Changing a small protein binder against a DUF1993 domain-containing protein

The target is a DUF1993 domain-containing protein from Iodobacter, and the sequence shown may be one domain of it.

Target sequence: MSLYDVSVVVFIHHLERVNFMLQKVAKHIIEEKLDEEALLKTSLKKDMFPFGMQVLIGMDFSLRAIKPLLNKKIIVEDMPINTLEQLQLRLQNRIEILNGVSQQDVDDLENLKMADKAGDAIFEANGSVFIMQYAMPNFFFHLCMAHAILRCEGYPIGKGDFDGIHQYQRGFSFFEANNND

Starting binder, a 73-residue miniprotein: MSEYEEIMETLRELAEESDEDVSEEELEEMAEVIQEYLDENPGMTFETLMEQYNIGDISDLRNLVQYMKAFRK

The two are predicted to dock like this:
């Protein structure tokens, strides 16, 4: 199993899952006449990033994971995000960037010394350790915070929407849900 | 020292540690965006913000400022 298979493929999969969840959330907002901008600015606590920022920061770590391959140019996206559709476009553009990265280039990172500064400390490791111990955990941390916000706000989103694996068979009765006295 | 002055001091320190050429005008713009974000999000502090995004150098803060700008009206 290559480094590409356990990194970029995983990042793409979960960014696609976020985009899928945003589609369900956007539909729910329309149907219930909710305020999508308010969602983008909702946080779990006053000292935590709001939903929109959690998504952006989460996907930022997918690029930090492969920073040497990004041709040193800053990817500047200054388009406003006032709607979920604009956030979905940002996600799609990120997925396209990741899809453009070759497996061989990522696999070549395995033994490359990579570093990131964390406050006064420097975290330095080979590419496999850097991705698996730093970039990927932070990617999931922020995407999980985003998922938690959706759950706390009452959106009809479950763990299966996040992982794309857990599914309930539709059309089955969950026993008799109403009382037939 | 005001919150803005603390932000500017931190930005200047990070810029001095960097090989990047960052103008005072860019630092001031970054500080203004950060201050506006903190004003709009009472309860968040600059220290907590840096911790939650894993800020280590000036390029990290530049990226975060770009994300903050995305949600401005």
């Amino acid at each position: 199993m290559s480094l590409y298979d356990v990194s970029v493929v995983v990042f793409i999969h979960h960014l696609e899952r976020v985009n899928f969840m945003l589609q369900k959330v956007a539909k729910h907002i329309i149907e219930e006449k909710l305020d999508e901008e308010a969602l983008l600015k909702t946080s779990l606590k006053k000292d935590m990033f709001p939903f929109g920022m959690q998504v952006l920061i989460g996907m930022d770590f997918s690029l930090r994971a492969i920073k040497p391959l990004l041709n040193k140019k800053i990817i500047v996206e200054d388009m406003p995000i006032n709607t979920l559709e604009q956030l979905q476009l940002r996600l799609q553009n990120r997925i396209e960037i990741l899809n453009g990265v070759s497996q061989q280039d990522v696999d070549d990172l395995e033994n490359l010394k990579m570093a990131d500064k964390a406050g006064d400390a420097i975290f330095e490791a080979n590419g496999s350790v850097f991705i698996m111990q730093y970039a990927m955990p932070n990617f999931f941390f922020h995407l999980c915070m985003a998922h938690a916000i959706l759950r706390c706000e009452g959106y009809p989103i479950g763990k299966g929407d996040f992982d794309g694996i857990h599914q309930y068979q539709r059309g089955f009765s969950f026993f008799e849900a109403n009382n037939n006295d | 020292m005001s919150e803005y002055e603390e932000i500017m001091e931190t930005l200047r320190e990070l810029a001095e540690e960097s090989d990047e050429d960052v103008s005072e005008e860019e630092l001031e713009e970054m500080a203004e965006v950060i201050q506006e974000y903190l004003d709009e999000n009472p309860g968040m502090t600059f220290e907590t913000l840096m911790e939650q995004y894993n800020i280590g150098d000036i390029s990290d803060l530049r990226n975060l400022v770009q994300y903050m700008k995305a949600f401005r009206k």

Every structure and every verdict on binding below comes from computation, not from an experiment.

What happens when Tyr53 to Arg and Phe71 to Leu are made together? Tyr53, on the binder's helix 3, lies against the target's Phe49 and Ile57, hydrogen-bonds to the target's Asp60, and uses its backbone to bond to Arg64. Phe71, near the end of helix 4, covers the target's Leu40, Gly52, Met53, Leu56 and Ile81. This variant underperforms the template in silico by a wide margin, so the starting design stays the template. The model no longer places either new residue reliably. One likely reason is that leucine, smaller and without a ring, covers less of the greasy patch that Phe71 fills.

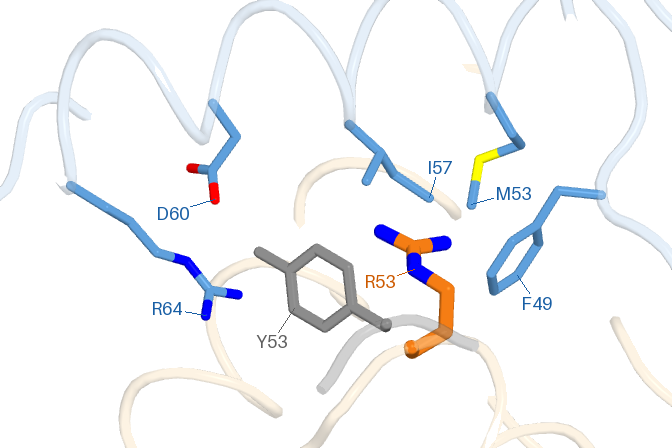
Tyr53 to Arg laid onto the earlier design's pose, with the old side chain in gray, the new one in orange, and the target's Phe49, Met53, Ile57, Asp60 and Arg64 in blue. In every panel, a dashed line is a polar contact in that particular model; the description keeps to bonds found in a majority of the models.

Suppose Tyr53 becomes Ala instead, and Ala70 becomes Gly. Ala70, on helix 4, touches the target's Ile81 and shares a backbone-to-backbone hydrogen bond with it. Does trimming both positions help or hurt? Predicted binding is improved, and this variant becomes the template. Ala53 still touches Phe49 and keeps its backbone bond to Arg64, while Gly70 only brushes its surroundings. Nearby, the binder's Leu64 now reaches the target's Met53 and Ile57, and Tyr37 reaches Met53. The smaller Ala53 may give these neighbors room, though the pair of mutations is not separated here.

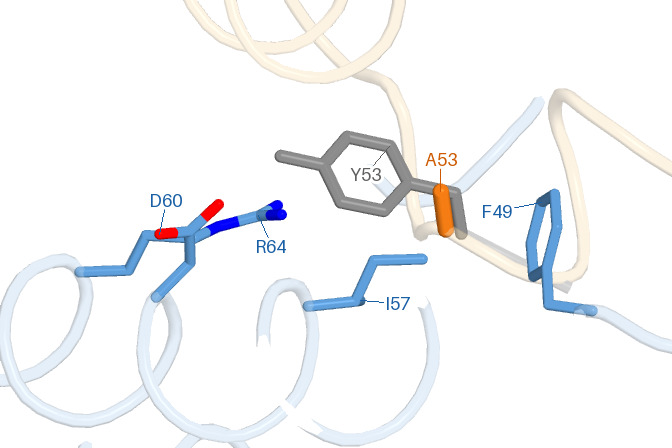
Tyr53 to Ala, near the target's Phe49, Ile57, Asp60 and Arg64.

Gln52 on helix 3 rests on the target's Phe49, and its backbone bonds to His142. The binder's own Asp60, on helix 4, forms a salt bridge with the target's Arg64 but sits near the like-charged Asp116. What do Gln52 to Met and Asp60 to Ser do? Predicted binding is essentially unchanged, and the template stays as it was. Met52 keeps the earlier contacts and adds the target's Phe141, whereas Ser60 loses the salt bridge. The added greasy contact may offset the lost charge pair.

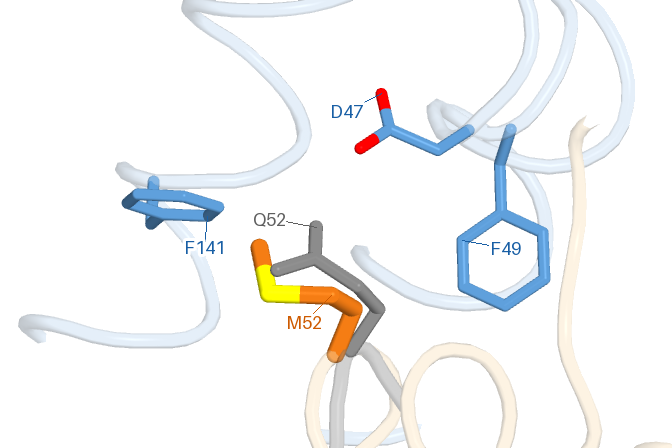
Gln52 to Met, near the target's Asp47, Phe49 and Phe141.

Can charge be altered at two places at once? Glu17, on helix 1, forms a salt bridge with the target's Lys117, and Ala53 has the contacts just described. The mutations are Glu17 to Lys and Ala53 to Glu. The predicted effect is strongly negative, and the template is kept. Lys17 finds no stable partner, and Glu53 still touches Phe49 but loses the backbone bond to Arg64. Lys17 and the target's Lys117 are both positive, so repulsion probably contributes.

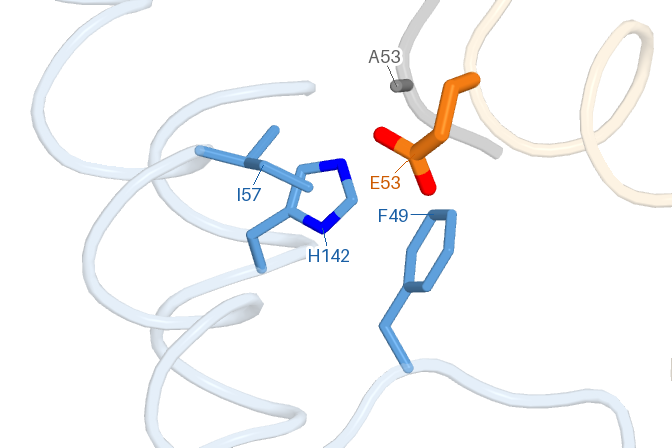
Ala53 to Glu, near the target's Phe49, Ile57 and His142.

If methionine is one alternative at position 52, what about an aromatic ring? The next variant pairs Gln52 to Phe with Ser59 to Thr, a helix 4 position with no steady contact to the target. It neither outperforms nor underperforms the template in silico, so nothing is carried forward. Phe52 touches Phe49 and Phe141 and keeps the backbone bond to His142, while Thr59 remains without a partner. The target's two phenylalanines plausibly accept a greasy neighbor here as readily as they accept glutamine.

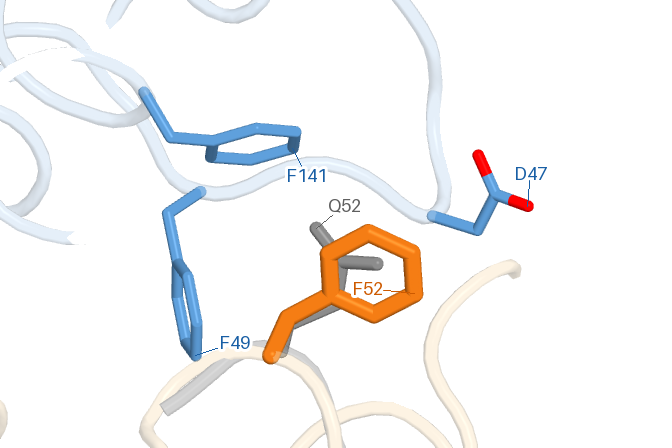
Gln52 to Phe, near the target's Asp47, Phe49 and Phe141.

Met44, in a loop, lies across the target's Asp47, Met48 and Phe49. Ile55, in another loop, only grazes Lys117 and Gly119. How do Met44 to Ile and Ile55 to Ala fare together? Predicted binding is sharply reduced, and the template does not change. Ile44 holds on to Asp47 alone, and Ala55 makes no more than a glancing contact with Arg64. Isoleucine is shorter than methionine, which may explain why Met48 and Phe49 are left uncovered.

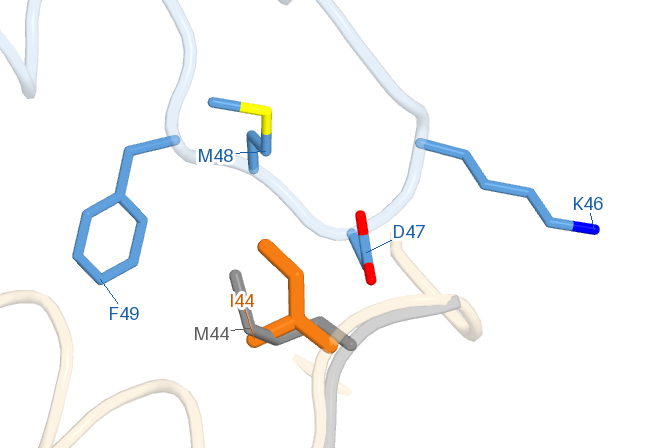
Met44 to Ile, near the target's Lys46, Asp47, Met48 and Phe49.

Would a long charged side chain work on helix 2? There Tyr37 sits against the target's Met53, and on helix 3 Leu49 sits against Phe49. The mutations are Tyr37 to Arg and Leu49 to Phe. This variant falls far short of the template in predicted binding and is dropped. Arg37 has no steady contact, although the binder's new Phe49 still meets the target's Phe49. The backbone bonds from Gln52 to His142 and from Ala53 to Arg64 also disappear. A charged arginine is probably a poor partner for the greasy Met53.

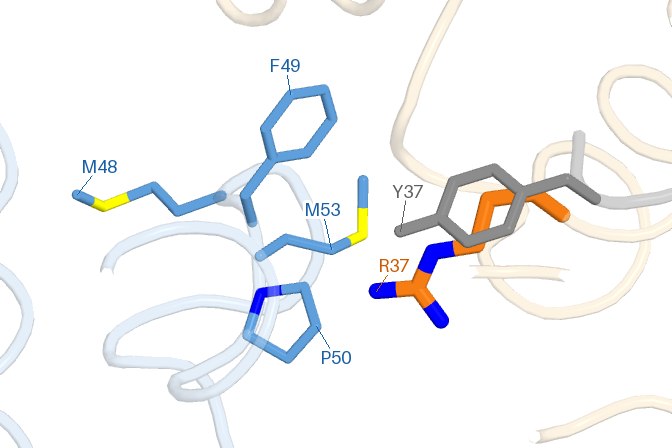
Tyr37 to Arg, near the target's Met48, Phe49, Pro50 and Met53.

Two lightly engaged residues change next: Ile55 to Asp, and Lys69 to Ser on helix 4, where Lys69 just grazes the target's Pro80. Does so little contact mean little consequence? In silico, no: the predicted effect is strongly negative, and the template remains in place. Asp55 even gains a side-chain hydrogen bond to the backbone of Gly119, while Ser69 touches nothing steadily. Leu64 loses Phe49, and Asn54 loses its hydrogen bond to Tyr134. These contact changes do not clearly explain so large a drop.

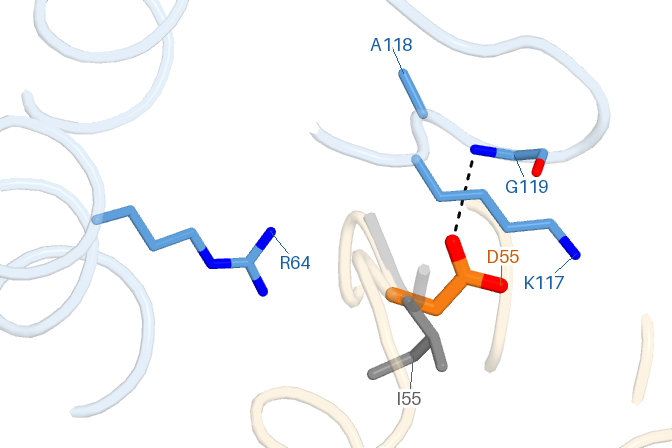
Ile55 to Asp, near the target's Arg64, Lys117, Ala118 and Gly119.

In the current template, Phe71 covers the target's Leu40, Lys41, Pro50, Gly52 and Met53, and Met44 still spans Asp47, Met48 and Phe49. Can Met44 to Val and Phe71 to His stand in for them? The variant underperforms by a large margin in silico and is not carried forward. Neither new side chain has a dependable position in the model. Histidine keeps a ring but is more polar than phenylalanine, a likely drawback on this largely greasy patch.

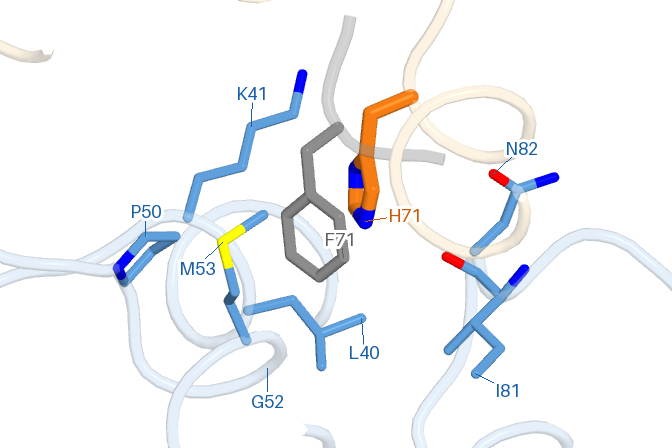
Phe71 to His, near the target's Leu40, Lys41, Pro50, Gly52, Met53, Ile81 and Asn82.

Asn54, in the loop after helix 3, touches the target's Phe61, hydrogen-bonds to Tyr134, and bonds through its backbone to Arg64. Tyr67, on helix 4, lies on Met53, Leu56 and Asp60 and hydrogen-bonds to that Asp60. What follows from Asn54 to Pro with Tyr67 to Asp? Predicted binding is reduced, and the template is retained. Pro54 touches Ile57, Phe61 and Arg64 and keeps its backbone bond, and Asp67 gains a salt bridge with the target's Arg90. Yet Ala53 loses its backbone bond to Arg64. Proline's stiffness may disturb this stretch of chain.

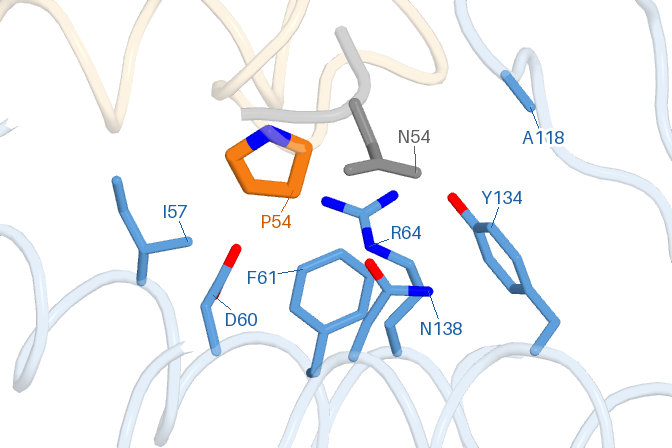
Asn54 to Pro, near the target's Ile57, Asp60, Phe61, Arg64, Ala118, Tyr134 and Asn138.

Position 52 has now held glutamine, methionine and phenylalanine. Could it hold a charge, with Tyr37 to Glu alongside Gln52 to Lys? Gln52 lies on Phe49, and Tyr37 on Met53. The predicted effect is strongly negative, so the template stands. The model settles on no reliable placement for either residue. Both mutations put a charge beside greasy target residues, which probably costs more than it returns.

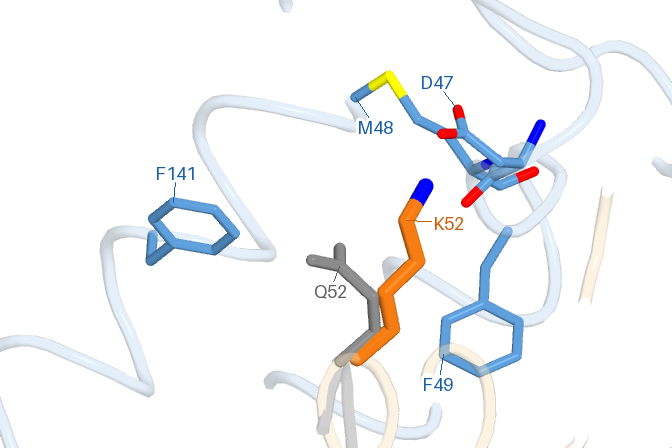
Gln52 to Lys laid onto the earlier design's pose, near the target's Asp47, Met48, Phe49 and Phe141.

What if Met44 becomes Asp and Phe71 becomes Ile? The old residues span Asp47 to Phe49 and the patch around Met53, respectively. Predicted binding is greatly reduced, and the template is unchanged. Once more, neither replacement has a trustworthy position. An aspartate at 44 would probably be repelled by the target's Asp47, which carries the same charge.

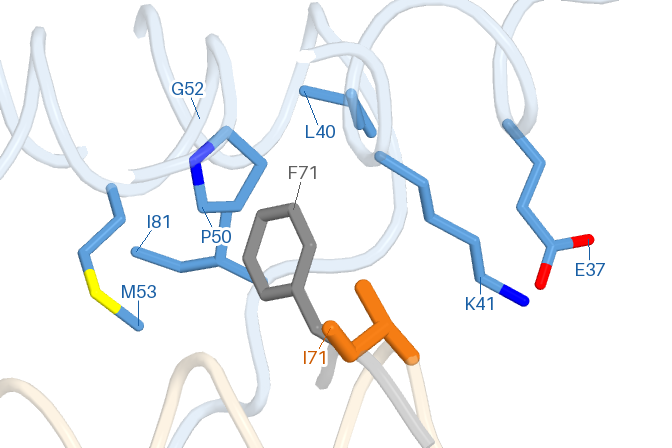
Phe71 to Ile, near the target's Glu37, Leu40, Lys41, Pro50, Gly52, Met53 and Ile81.

Leu14, on helix 1, has no steady contact with the target, whereas Asn54 has the three interactions already described. Is anything gained from Leu14 to Tyr and Asn54 to Ala? This variant outperforms the template in silico and replaces it. Tyr14 now lies against Lys117. Ala54 keeps Phe61 and the backbone bond to Arg64 but gives up the hydrogen bond to Tyr134. The larger tyrosine may add useful contact at the edge of the interface, but the two mutations arrive together, so neither can claim the gain.

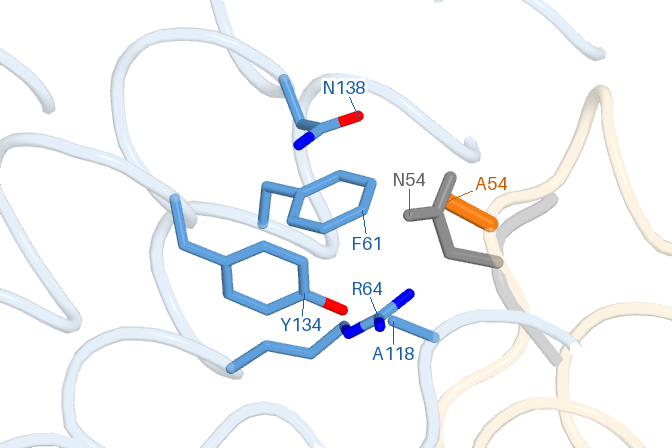
Asn54 to Ala, near the target's Phe61, Arg64, Ala118, Tyr134 and Asn138.

Tyr67 now touches the target's Leu56 and Asp60 and hydrogen-bonds to the latter, while Gly70 grazes Lys41, Pro80, Ile81 and Asn82. Consider Tyr67 to Asp with Gly70 to Ala, which restores the starting residue at 70. The predicted effect is positive, and this variant becomes the template. Asp67 touches Met53 and Leu56 but sits near the like-charged Asp60 of the target. Ala70 recovers both its contact and its backbone-to-backbone bond with Ile81. That recovery is a plausible source of the gain, though the pairing leaves it unproven.

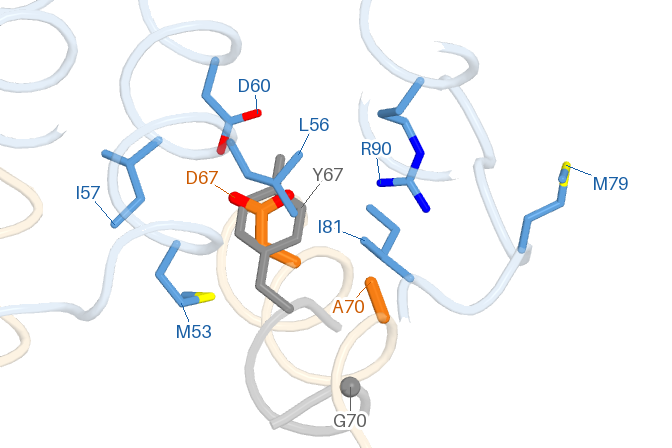
Tyr67 to Asp and Gly70 to Ala, near the target's Met53, Leu56, Ile57, Asp60, Met79, Ile81 and Arg90.

Does proline suit position 54 now that alanine is there? Ala54 bonds through its backbone to the target's Arg64 and Tyr134. Ala54 to Pro is joined by Asp19 to Glu, in a loop where Asp19 merely skims Lys72. The variant underperforms in silico, and the template holds. Pro54 touches Phe61 and keeps the bond to Arg64, but the one to Tyr134 is gone, as is Ala53's backbone bond to Arg64. Glu19 has no steady contact. Proline's rigid ring is again a reasonable suspect.

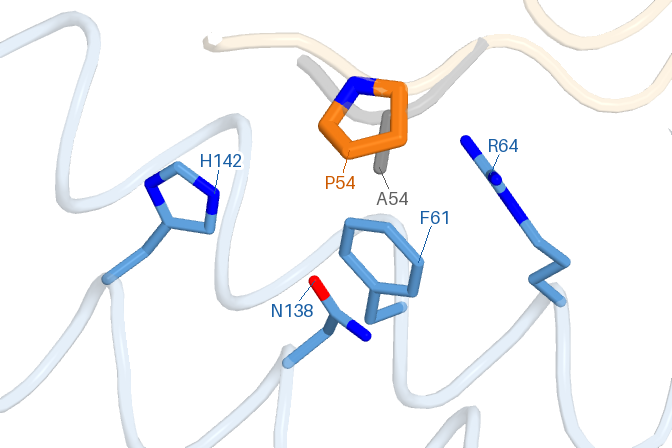
Ala54 to Pro, near the target's Phe61, Arg64, Asn138 and His142.

How much does the exact shape of a greasy side chain matter near the target's Phe49? Met44 to Leu and Leu49 to Val test two such positions: Met44 spans Asp47, Met48 and Phe49, and Leu49 touches Phe49. Predicted binding is about the same, and the template is not replaced. Leu44 keeps all three contacts and Val49 keeps its one, although Tyr37 loses Phe49. The replacements are still greasy and similar in size, which probably explains the small effect.

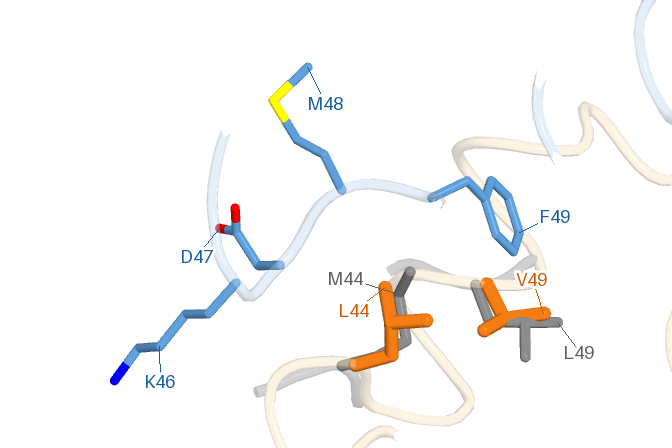
Met44 to Leu and Leu49 to Val, near the target's Lys46, Asp47, Met48 and Phe49.

Tyr14 rests on Lys117. Gln66, on helix 4, touches Val76 and Glu77, and its side chain hydrogen-bonds to the backbone of Ile75 and Glu77. What do Tyr14 to Glu and Gln66 to Phe bring? Predicted binding is reduced, and the template is kept. Glu14 does form a salt bridge with Lys117, and Phe66 touches Val76, Asp78 and Arg90. However, phenylalanine's side chain cannot make the hydrogen bonds that glutamine made, a likely part of the loss.

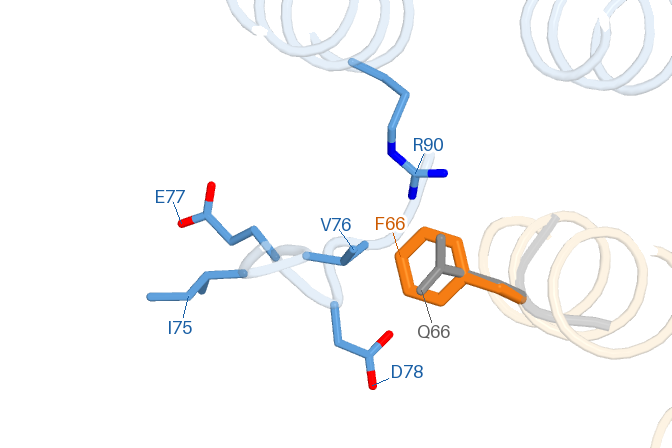
Gln66 to Phe, near the target's Ile75, Val76, Glu77, Asp78 and Arg90.

The best design overall is therefore the template that pairs Asp67 with the restored Ala70. It differs from the start by Leu14 to Tyr, Tyr53 to Ala, Asn54 to Ala and Tyr67 to Asp, and it is predicted to bind far better than the starting design.

Final binder: MSEYEEIMETLREYAEESDEDVSEEELEEMAEVIQEYLDENPGMTFETLMEQAAIGDISDLRNLVQDMKAFRK

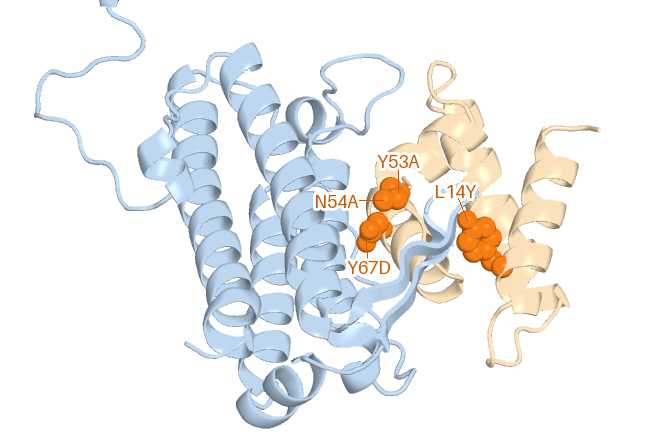
The whole final complex, with the target in pale blue, the binder in pale orange, and the side chains that differ from the start as orange spheres.

What does this target want from a binder? The predictions favor a large, greasy aromatic at 71 against Leu40, Gly52, Met53, Leu56 and Ile81: leucine, histidine and isoleucine all accompany large losses, though always beside a second mutation. At 44 they favor methionine or leucine over Asp47, Met48 and Phe49, and disfavor isoleucine, valine and aspartate, with the same caution. Tyrosine is the safer choice at 37, where both arginine and glutamate coincide with steep drops. Positions 49 and 52 are more forgiving: leucine or valine suits the first, and glutamine, methionine or phenylalanine the second, but lysine at 52 appears in a failed pair.

Small residues look best at 53 and 54, where backbone bonds to Arg64 matter more than bulk; proline at 54 appears in two weaker variants. Alanine at 70 fits beside Ile81, and glutamine at 66 uses its side chain to hold the target's backbone. Near Lys117, a negative charge at 17 and tyrosine at 14 are favored, while lysine at 17 is best avoided. Ile55 is worth keeping despite its slight contact, for reasons the models do not show. Aspartate at 67 occurs in both a weaker and a stronger variant, so its own contribution stays open.